Editing a minibinder against Arthrospira DNA primase

Target, DNA primase from Arthrospira (possibly one domain of it): MKISPEFAARLARLKSQEKIRVLVFLQVPPSNHQRSPRLSPEQRKAEMVATQKAAESSLNQIKPILSQYNGKLLAPSPSLLGTIPVEITVAGVYVLSQSNAVKSIIEDQDIN

Starting binder: MRRRRRRRRLFQRAAKEFKSILKEFYGIDLDDPEEIDSLSDEDKDFLEEIIEDFEEHIDAILA

Modelled complex:
Amino acid sequence: MKISPEFAARLARLKSQEKIRVLVFLQVPPSNHQRSPRLSPEQRKAEMVATQKAAESSLNQIKPILSQYNGKLLAPSPSLLGTIPVEITVAGVYVLSQSNAVKSIIEDQDIN
Amino acid sequence: MRRRRRRRRLFQRAAKEFKSILKEFYGIDLDDPEEIDSLSDEDKDFLEEIIEDFEEHIDAILA
């Protein structure tokens, strides 16, 4: 499940056009070495480059969703973990959660 | 106080994903003390860079 039940409950209380800020974990396909317990420094560097490339590809897949739902990137590129912070409407968060390019979505919202 | 508590809470929510991604993508298992003890200085610098990069993204949504 790409959003937690708690987050989903909070989203249900918000209006669909309301803007929120969320951290998106982009889907990055696992490498063939996913069960290798240790990577050499050279293997780690290669995995970093591959992860960044895959994260950028997933970001490009969600950019139309950002355009359609008044979203904007809050950082210029994905992190080394494949995260990208965005501001987008509540409706947009639901659509992001259905995308194959998104692994999970975490929000920052204080409890009032 | 409010920003520090929100930052910590957000990081804690992401902690499972963070550890899973670090292991899956880069082969660093934060739950394995033997692996952590064997990290090179270069691996430690890399881990610090990952944490800083992630914290920048957390700060972007807290702003």
């Amino acid at each position: 499940m790409k959003i937690s039940p708690e987050f989903a409950a909070r989203l249900a209380r918000l209006k669909s056009q309301e803007k929120i800020r969320v951290l998106v974990f982009l889907q990055v396909p696992p490498s063939n070495h996913q069960r290798s317990p240790r990577l050499s420094p050279e293997q780690r560097k290669a995995e970093m480059v591959a992860t960044q490339k895959a994260a950028e590809s997933s970001l490009n897949q969600i950019k139309p969703i950002l355009s359609q739902y008044n979203g904007k990137l809050l950082a210029p590129s994905p992190s080394l973990l494949g995260t990208i912070p965005v501001e987008i409407t509540v409706a947009g968060v639901y659509v992001l959660s259905q995308s194959n390019a998104v692994k999970s979505i975490i929000e920052d919202q204080d409890i009032n | 106080m409010r920003r520090r508590r929100r930052r910590r809470r957000l990081f804690q929510r992401a902690a499972k994903e963070f550890k899973s991604i670090l292991k899956e993508f880069y082969g660093i298992d934060l739950d394995d003390p033997e692996e952590i003890d064997s990290l090179s200085d270069e691996d430690k610098d890399f881990l610090e860079e990952i944490i800083e990069d992630f914290e920048e993204h957390i700060d972007a949504i807290l702003a």

All structures and effects on binding were predicted by computer rather than measured.

The first mutant was Glu24→Lys. The binder's Glu24 had formed a salt bridge with target Lys103. On this prediction, the edit would make binding no different. Lys24 found no steady partner, so the lost bridge was probably dispensable. The starting design remained the running best.

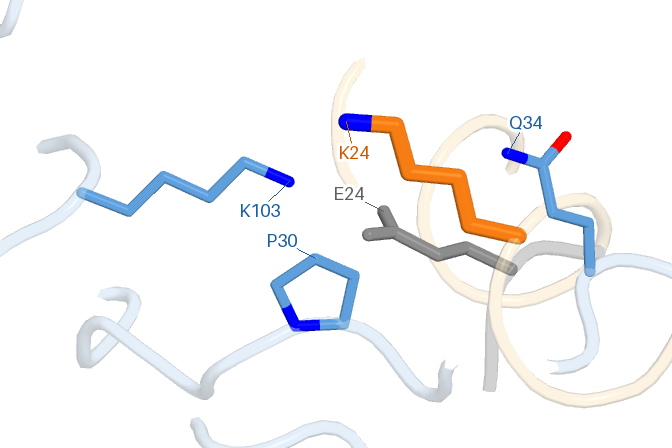
Glu24→Lys near target Pro30, Gln34 and Lys103, with the old side chain gray, the new one orange and target residues blue. These views use one predicted model apiece and draw its polar contacts as dashes; the text follows the consensus of the predictions, so the two can differ.

Arg2→Lys changed a residue that had paired with target Asp110. It seemed from the model that this variant bound about as strongly as the running best. Lys2 kept the charge but lost the pairing, which suggested that this end of the first helix mattered little. The edit was dropped.

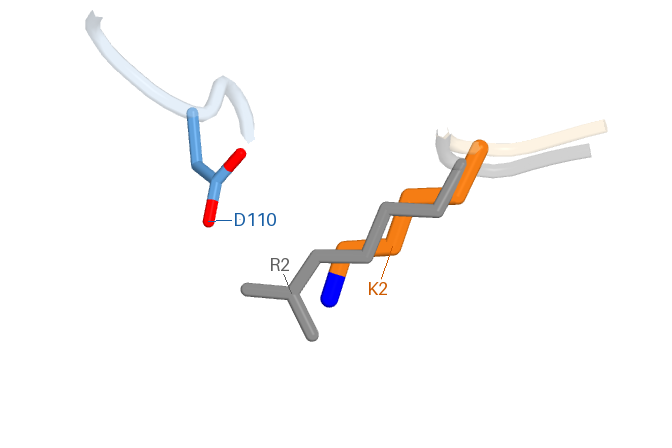
Arg2→Lys near target Asp110.

Phe25→Ile + Phe46→Tyr replaced rings that had rested on target Val28 and Thr51, and on target Arg44 and Met48, respectively. The variant looked, as modelled, like neither a better nor a worse binder than the running best. Ile25 still met Val28 and Tyr46 still met Met48, and these hydrophobic contacts may have sufficed. Neither edit was kept.

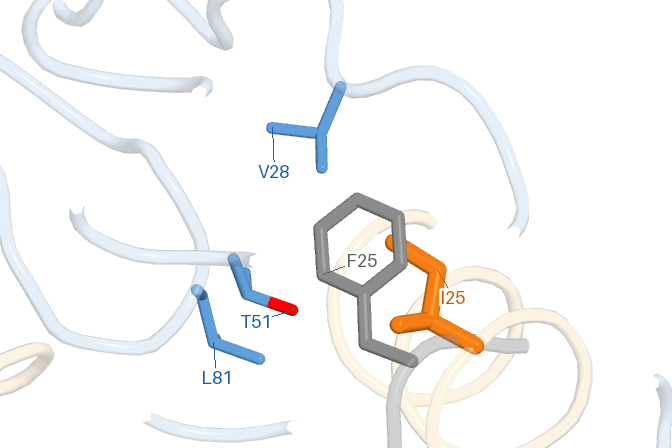
Phe25→Ile with target Val28, Thr51 and Leu81.

In Arg9→Leu + Phe54→Lys, the arginine had bridged to target Asp110 and the phenylalanine had lain against target Leu23, Leu81 and Thr83. Introducing the pair gave a steep decline in predicted binding, and it was discarded. The binder could no longer be placed reliably. A charge on that largely nonpolar patch was a plausible cause, though untested alone.

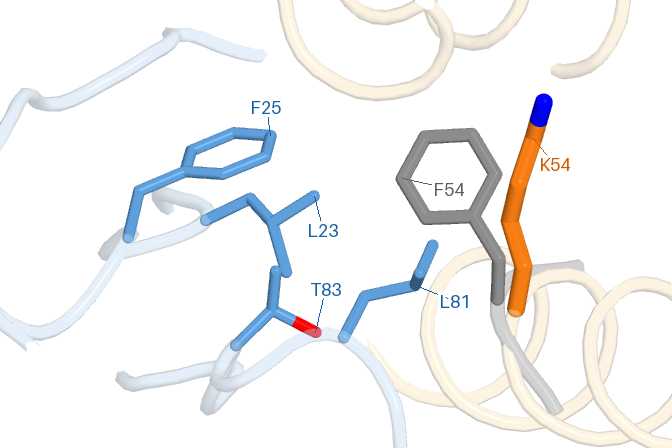
Phe54→Lys with target Leu23, Phe25, Leu81 and Thr83.

Ile50→Met + Asp53→Lys + Ile61→Phe altered the third helix. Ile50 had touched target Leu80 and Leu81, Asp53 had hydrogen-bonded to the Leu80 backbone, and Ile61 had nestled among target Arg21, Val22, Pro85 and Asp108. What the edits produced was far weaker predicted binding, and they were dropped. With no trustworthy arrangement to inspect, crowding by Phe61 and the charge reversal at 53 were only candidate explanations.

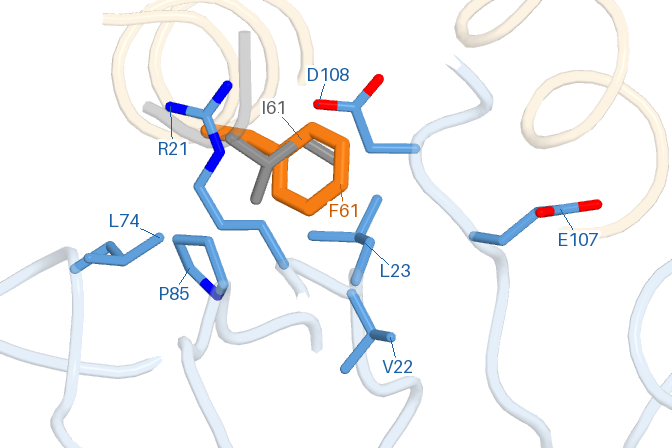
Ile61→Phe among target Arg21, Val22, Pro85 and Asp108.

Glu34→Gln + Phe46→Gln + Ile61→Gln changed a second-helix residue with no steady contact, the ring on target Arg44 and Met48, and the isoleucine by target Pro85. Carrying these, the binder was predicted to be no different from the running best, which stood. Gln46 hydrogen-bonded to target Arg44 and the Pro41 backbone, and Gln61 to target Asp108. These polar bonds may have offset lost packing.

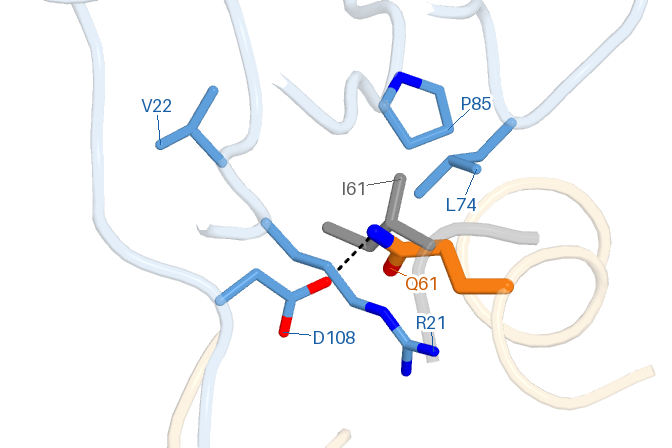
Ile61→Gln near target Leu74, Pro85 and Asp108, with the old binder laid onto the new pose.

Arg13→Met removed a positive charge that had sat close to target Arg10. On this prediction, the edit would leave binding unchanged, and it was not kept. Met13 settled against target Ile106, but binder Ile61 slipped off target Asp108, so any gain may have been cancelled.

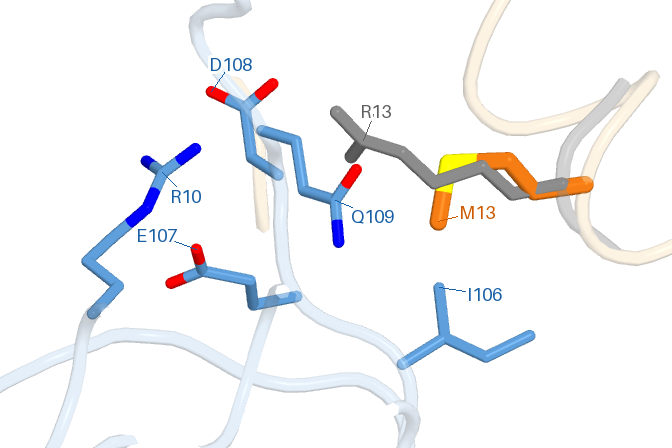
Arg13→Met with target Arg10, Ile106 and Glu107.

In Phe25→Leu + Glu35→Val + Asp53→Glu, the old residues had respectively contacted target Val28 and Thr51, grazed target Pro37, and met target Ser79 and the Leu80 backbone. The variant seemed, by prediction, to bind more strongly, and became the running best. Leu25 reached Val28 and target Leu81, Val35 rested on Pro37, and the longer Glu53 kept the backbone hydrogen bond while also leaning on Leu80. Better nonpolar packing was the likely reason, though no single edit could be credited.

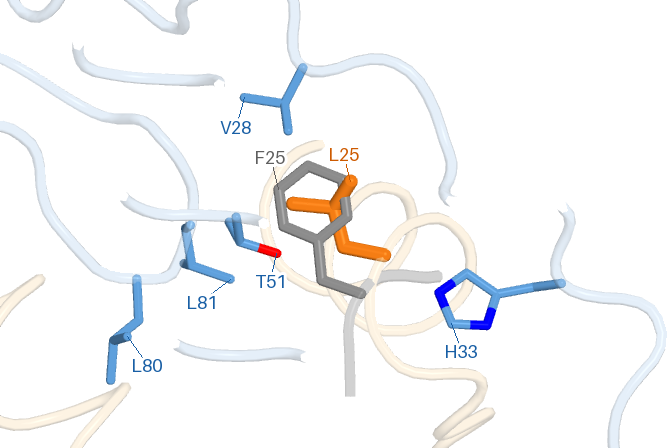
Phe25→Leu with target Val28, Thr51, Leu80 and Leu81.

Next came Ala14→Arg + Tyr26→Lys + Glu34→Asp. Ala14 had brushed target Ile106 and Glu34 had no partner, while Tyr26 had lain among target Glu47, Thr51 and Leu80, hydrogen-bonding to Thr51 and the Leu80 backbone. The variant looked like a worse binder than the running best in the model, and was dropped. Arg14 bonded to the backbone of target Glu107, and Lys26 still met Glu47 and Thr51 but lost Leu80 entirely. Losing the ring's link to that loop was a likely cost.

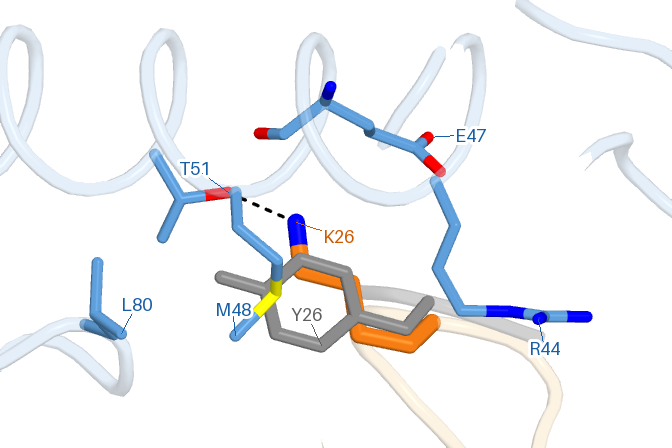
Tyr26→Lys with target Glu47, Met48, Thr51 and Leu80.

Glu34→Gln + His57→Trp + Ala60→Met again changed the unengaged Glu34. His57 had fitted among target Ala75, Pro78, Ser79 and Pro85, hydrogen-bonding to the side chain and backbone of target Thr83, and Ala60 had touched Pro85. Introducing the edits brought a decline in predicted binding, so none was kept. Trp57 packed more widely but lost the hydrogen bonds, and Met60 turned to target Leu74. Extra bulk apparently could not replace the histidine's polar fit.

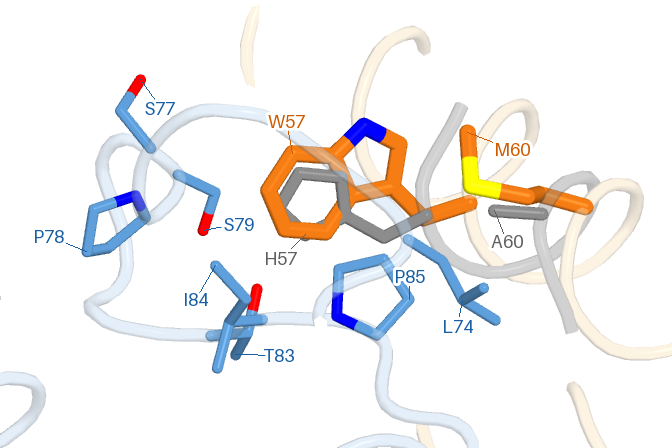
His57→Trp + Ala60→Met with target Leu74, Pro78, Thr83 and Pro85.

In Gly27→Asp + Ile58→Leu + Ile61→His, the loop glycine had skimmed target Pro37, Ile58 had skimmed target Leu23, and Ile61 had sat against target Arg21, Val22, Pro85 and Asp108. What this produced was much weaker predicted binding, with no dependable placement, and it was discarded. A ring at 61 might have fitted badly, or the loop might have needed glycine's flexibility.

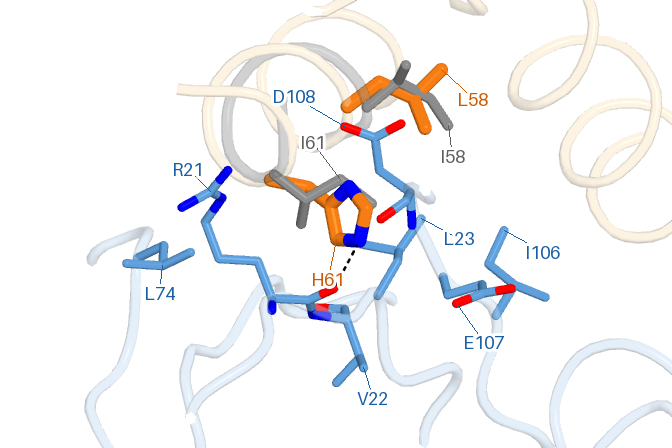
Ile61→His + Ile58→Leu with target Arg21, Val22, Leu23 and Asp108.

Arg6→Gln + Phe46→Leu + Ile50→Val changed a salt-bridge partner of target Asp108 and the residues covering target Arg44 and Met48, and target Leu80 and Leu81. Carrying these, the binder was probably no different from the running best, by prediction. Gln6 gave up the bridge, while Leu46 and Val50 kept their partners, so smaller hydrophobic side chains appeared adequate. The edits were left behind.

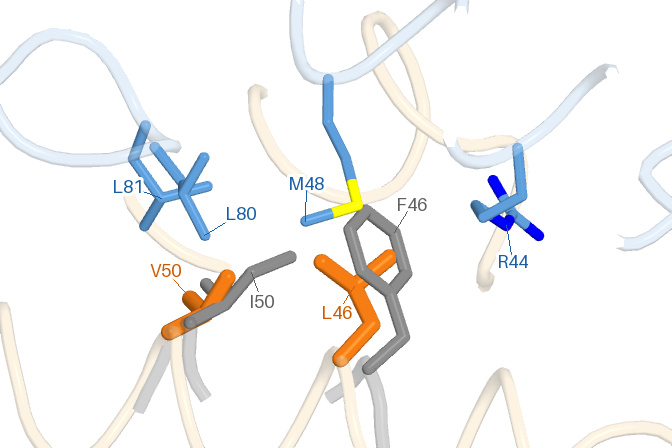
Phe46→Leu + Ile50→Val with target Arg44, Met48, Leu80 and Leu81.

Asp43→Glu lengthened a third-helix acid that had paired with target Arg44. On this prediction, the edit would make binding stronger, and it was carried forward. Glu43 bridged to target Arg38, binder Glu42 took up Arg44, and the backbone of binder Ser38 also bonded to Arg38. The extra methylene evidently let the binder engage both arginines.

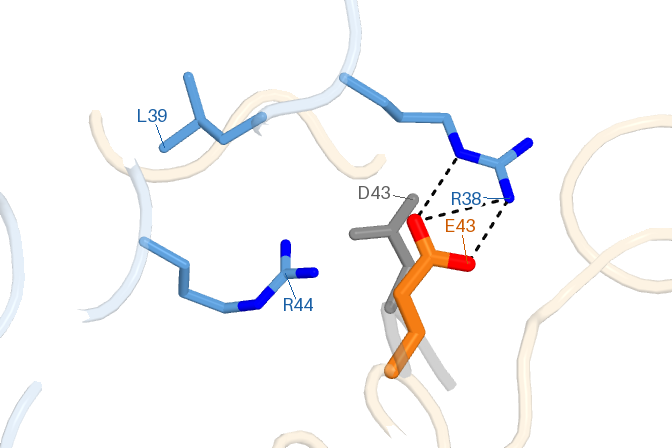
Asp43→Glu with target Arg38, Leu39 and Arg44.

In Gly27→Glu + Glu42→Tyr + His57→Ser, the glycine had lain loosely by target Pro37, Glu42 had touched target Pro41 and bridged to target Arg44, and His57 had hydrogen-bonded to target Thr83. The modelled variant seemed to bind far less strongly than the running best, and was dropped. Glu27 made only glancing contacts, Tyr42 packed without a salt bridge, and Ser57 retained only target Pro85. The lost polar pairings probably contributed, though their shares were unknown.

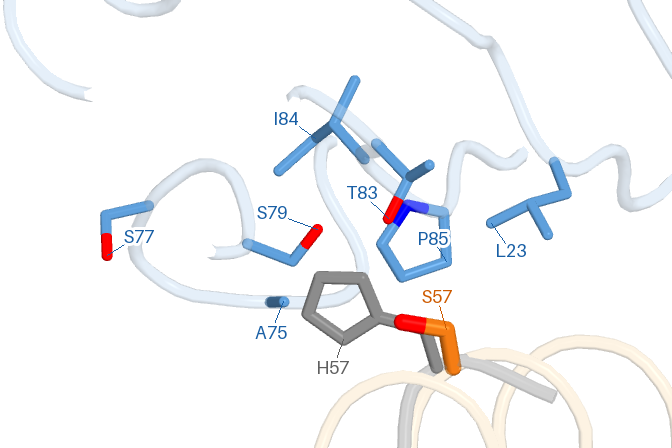
His57→Ser with target Ala75, Ser79, Thr83 and Pro85.

Arg2→Glu + Ile61→Val changed residues that had grazed target Asp110 and contacted target Arg21, Val22 and Pro85, respectively. The variant looked like neither a better nor a worse binder in the prediction, and was not adopted. Glu2 put like charge near Asp110, while Val61 kept its neighbours and added target Leu23 and Asp108. The effects may have been small or opposed.

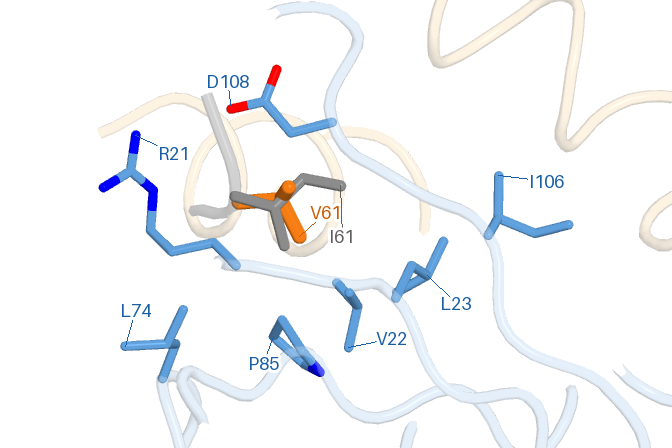
Ile61→Val with target Arg21, Val22, Leu23, Pro85 and Asp108.

Arg9→Gln replaced the first-helix arginine bridging to target Asp110. Introducing it gave no shift in predicted binding, and the running best stood. Gln9 merely brushed target Gln109. The bridge thus seemed expendable, which pointed toward Phe54→Lys as the trouble in the earlier Arg9→Leu + Phe54→Lys mutant.

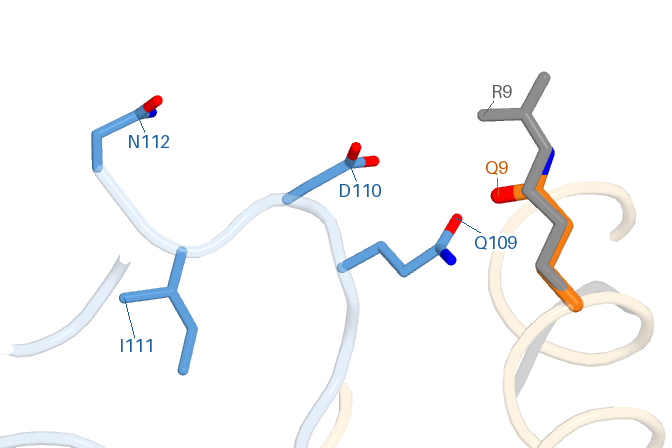
Arg9→Gln near target Gln109 and Asp110.

In Ile21→Met + Glu24→Asp + Glu53→Leu, the isoleucine had contacted target Phe25, Leu81 and Lys103, Glu24 had just reached Lys103, and Glu53 had bonded to the backbone of target Leu80. What the edits produced was unaltered predicted binding, and they were not kept. Met21 held the same partners, Asp24 stayed marginal and Leu53 lost the hydrogen bond. That bond appeared inessential, unless new binder contacts with target Arg38 and Leu81 compensated.

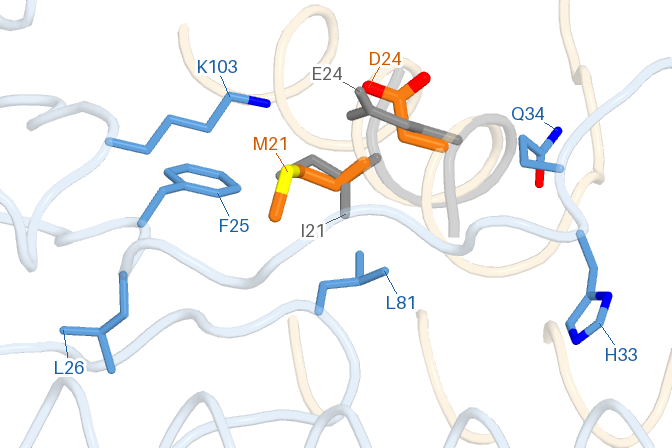
Ile21→Met + Glu24→Asp with target Phe25, Leu81 and Lys103.

Ile21→Ala + Phe54→His changed the same isoleucine and a ring that by now only skimmed target Leu23, Phe25 and Thr83. Carrying the pair, the binder was predicted to be stronger, and it became the running best. Ala21 touched only target Leu81 and His54 remained loosely engaged, so their own contacts did not explain the gain. The smaller residue may have let the first helix settle, since binder Ala14 and Glu17 now packed against target Ile106 and Ser104.

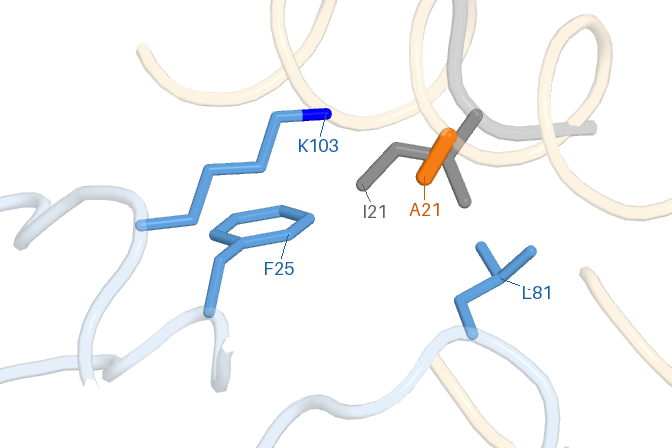
Ile21→Ala with target Phe25, Leu81 and Lys103.

In Tyr26→Trp + Ile61→Val + Leu62→Val, the tyrosine had lain among target Glu47, Met48, Leu80 and Leu81, Ile61 had sat between target Arg21 and Pro85, and Leu62 had grazed Arg21. On this prediction, the edits would make binding stronger, and all were kept. Trp26 preserved the hydrogen bond to the Leu80 backbone and, while leaving Leu81, reached target Leu39 and Thr51. The valines had the same partners as before, making the larger ring the likeliest contributor, although it was never tested alone.

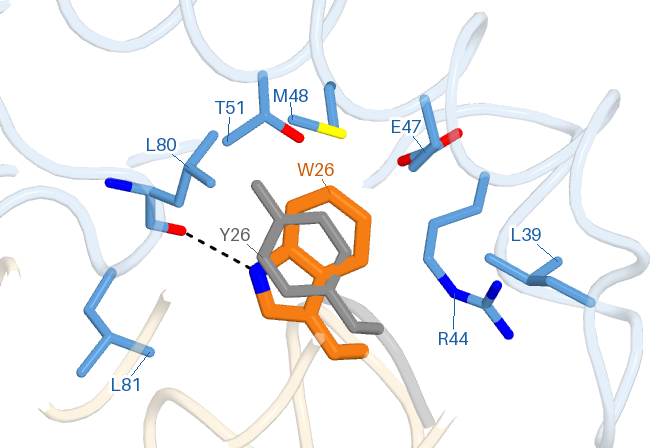
Tyr26→Trp with target Leu39, Glu47, Met48, Thr51 and Leu80.

That mutant was the overall best, predicted to bind far better than the start through a confidently modelled interface. It carried Ile21→Ala + Phe25→Leu + Tyr26→Trp + Glu35→Val + Asp43→Glu + Asp53→Glu + Phe54→His + Ile61→Val + Leu62→Val.

Final binder: MRRRRRRRRLFQRAAKEFKSALKELWGIDLDDPEVIDSLSDEEKDFLEEIIEEHEEHIDAVVA

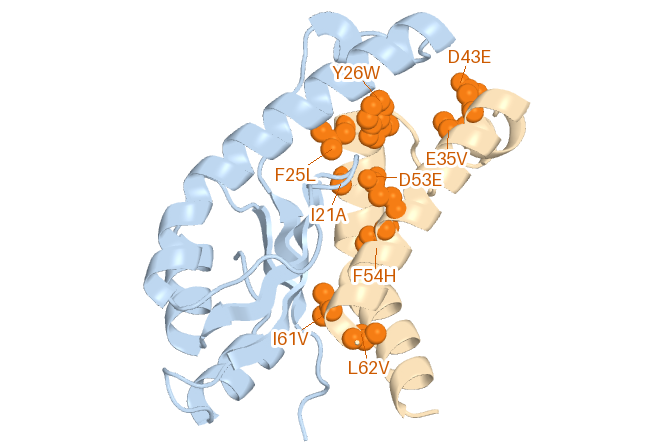
The whole final complex, with the target pale blue, the binder pale orange and side chains differing from the start as orange spheres.

The predictions favored nonpolar cover for target Leu80 and Leu81, supplied by binder positions 18, 21, 22, 25 and 50, with alanine sufficient at 21. Beside these they favored a large hydrogen-bonding aromatic at binder 26, spanning target Met48, Thr51 and Leu80. Elsewhere they favored glutamates at binder 42 and 43 for target Arg38 and Arg44, histidine at 57 for target Thr83, and a compact branched residue at 61 between target Arg21 and Pro85. Binder position 46 accepted varied side chains, and the first helix's salt bridges to target Asp110 and Lys103 counted for little.

The predictions argued for avoiding lysine at binder 26, 53 or 54, rings at 61, acids in place of Gly27, and replacement of His57. Each of these appeared only alongside other edits, so the individual blame remained an inference.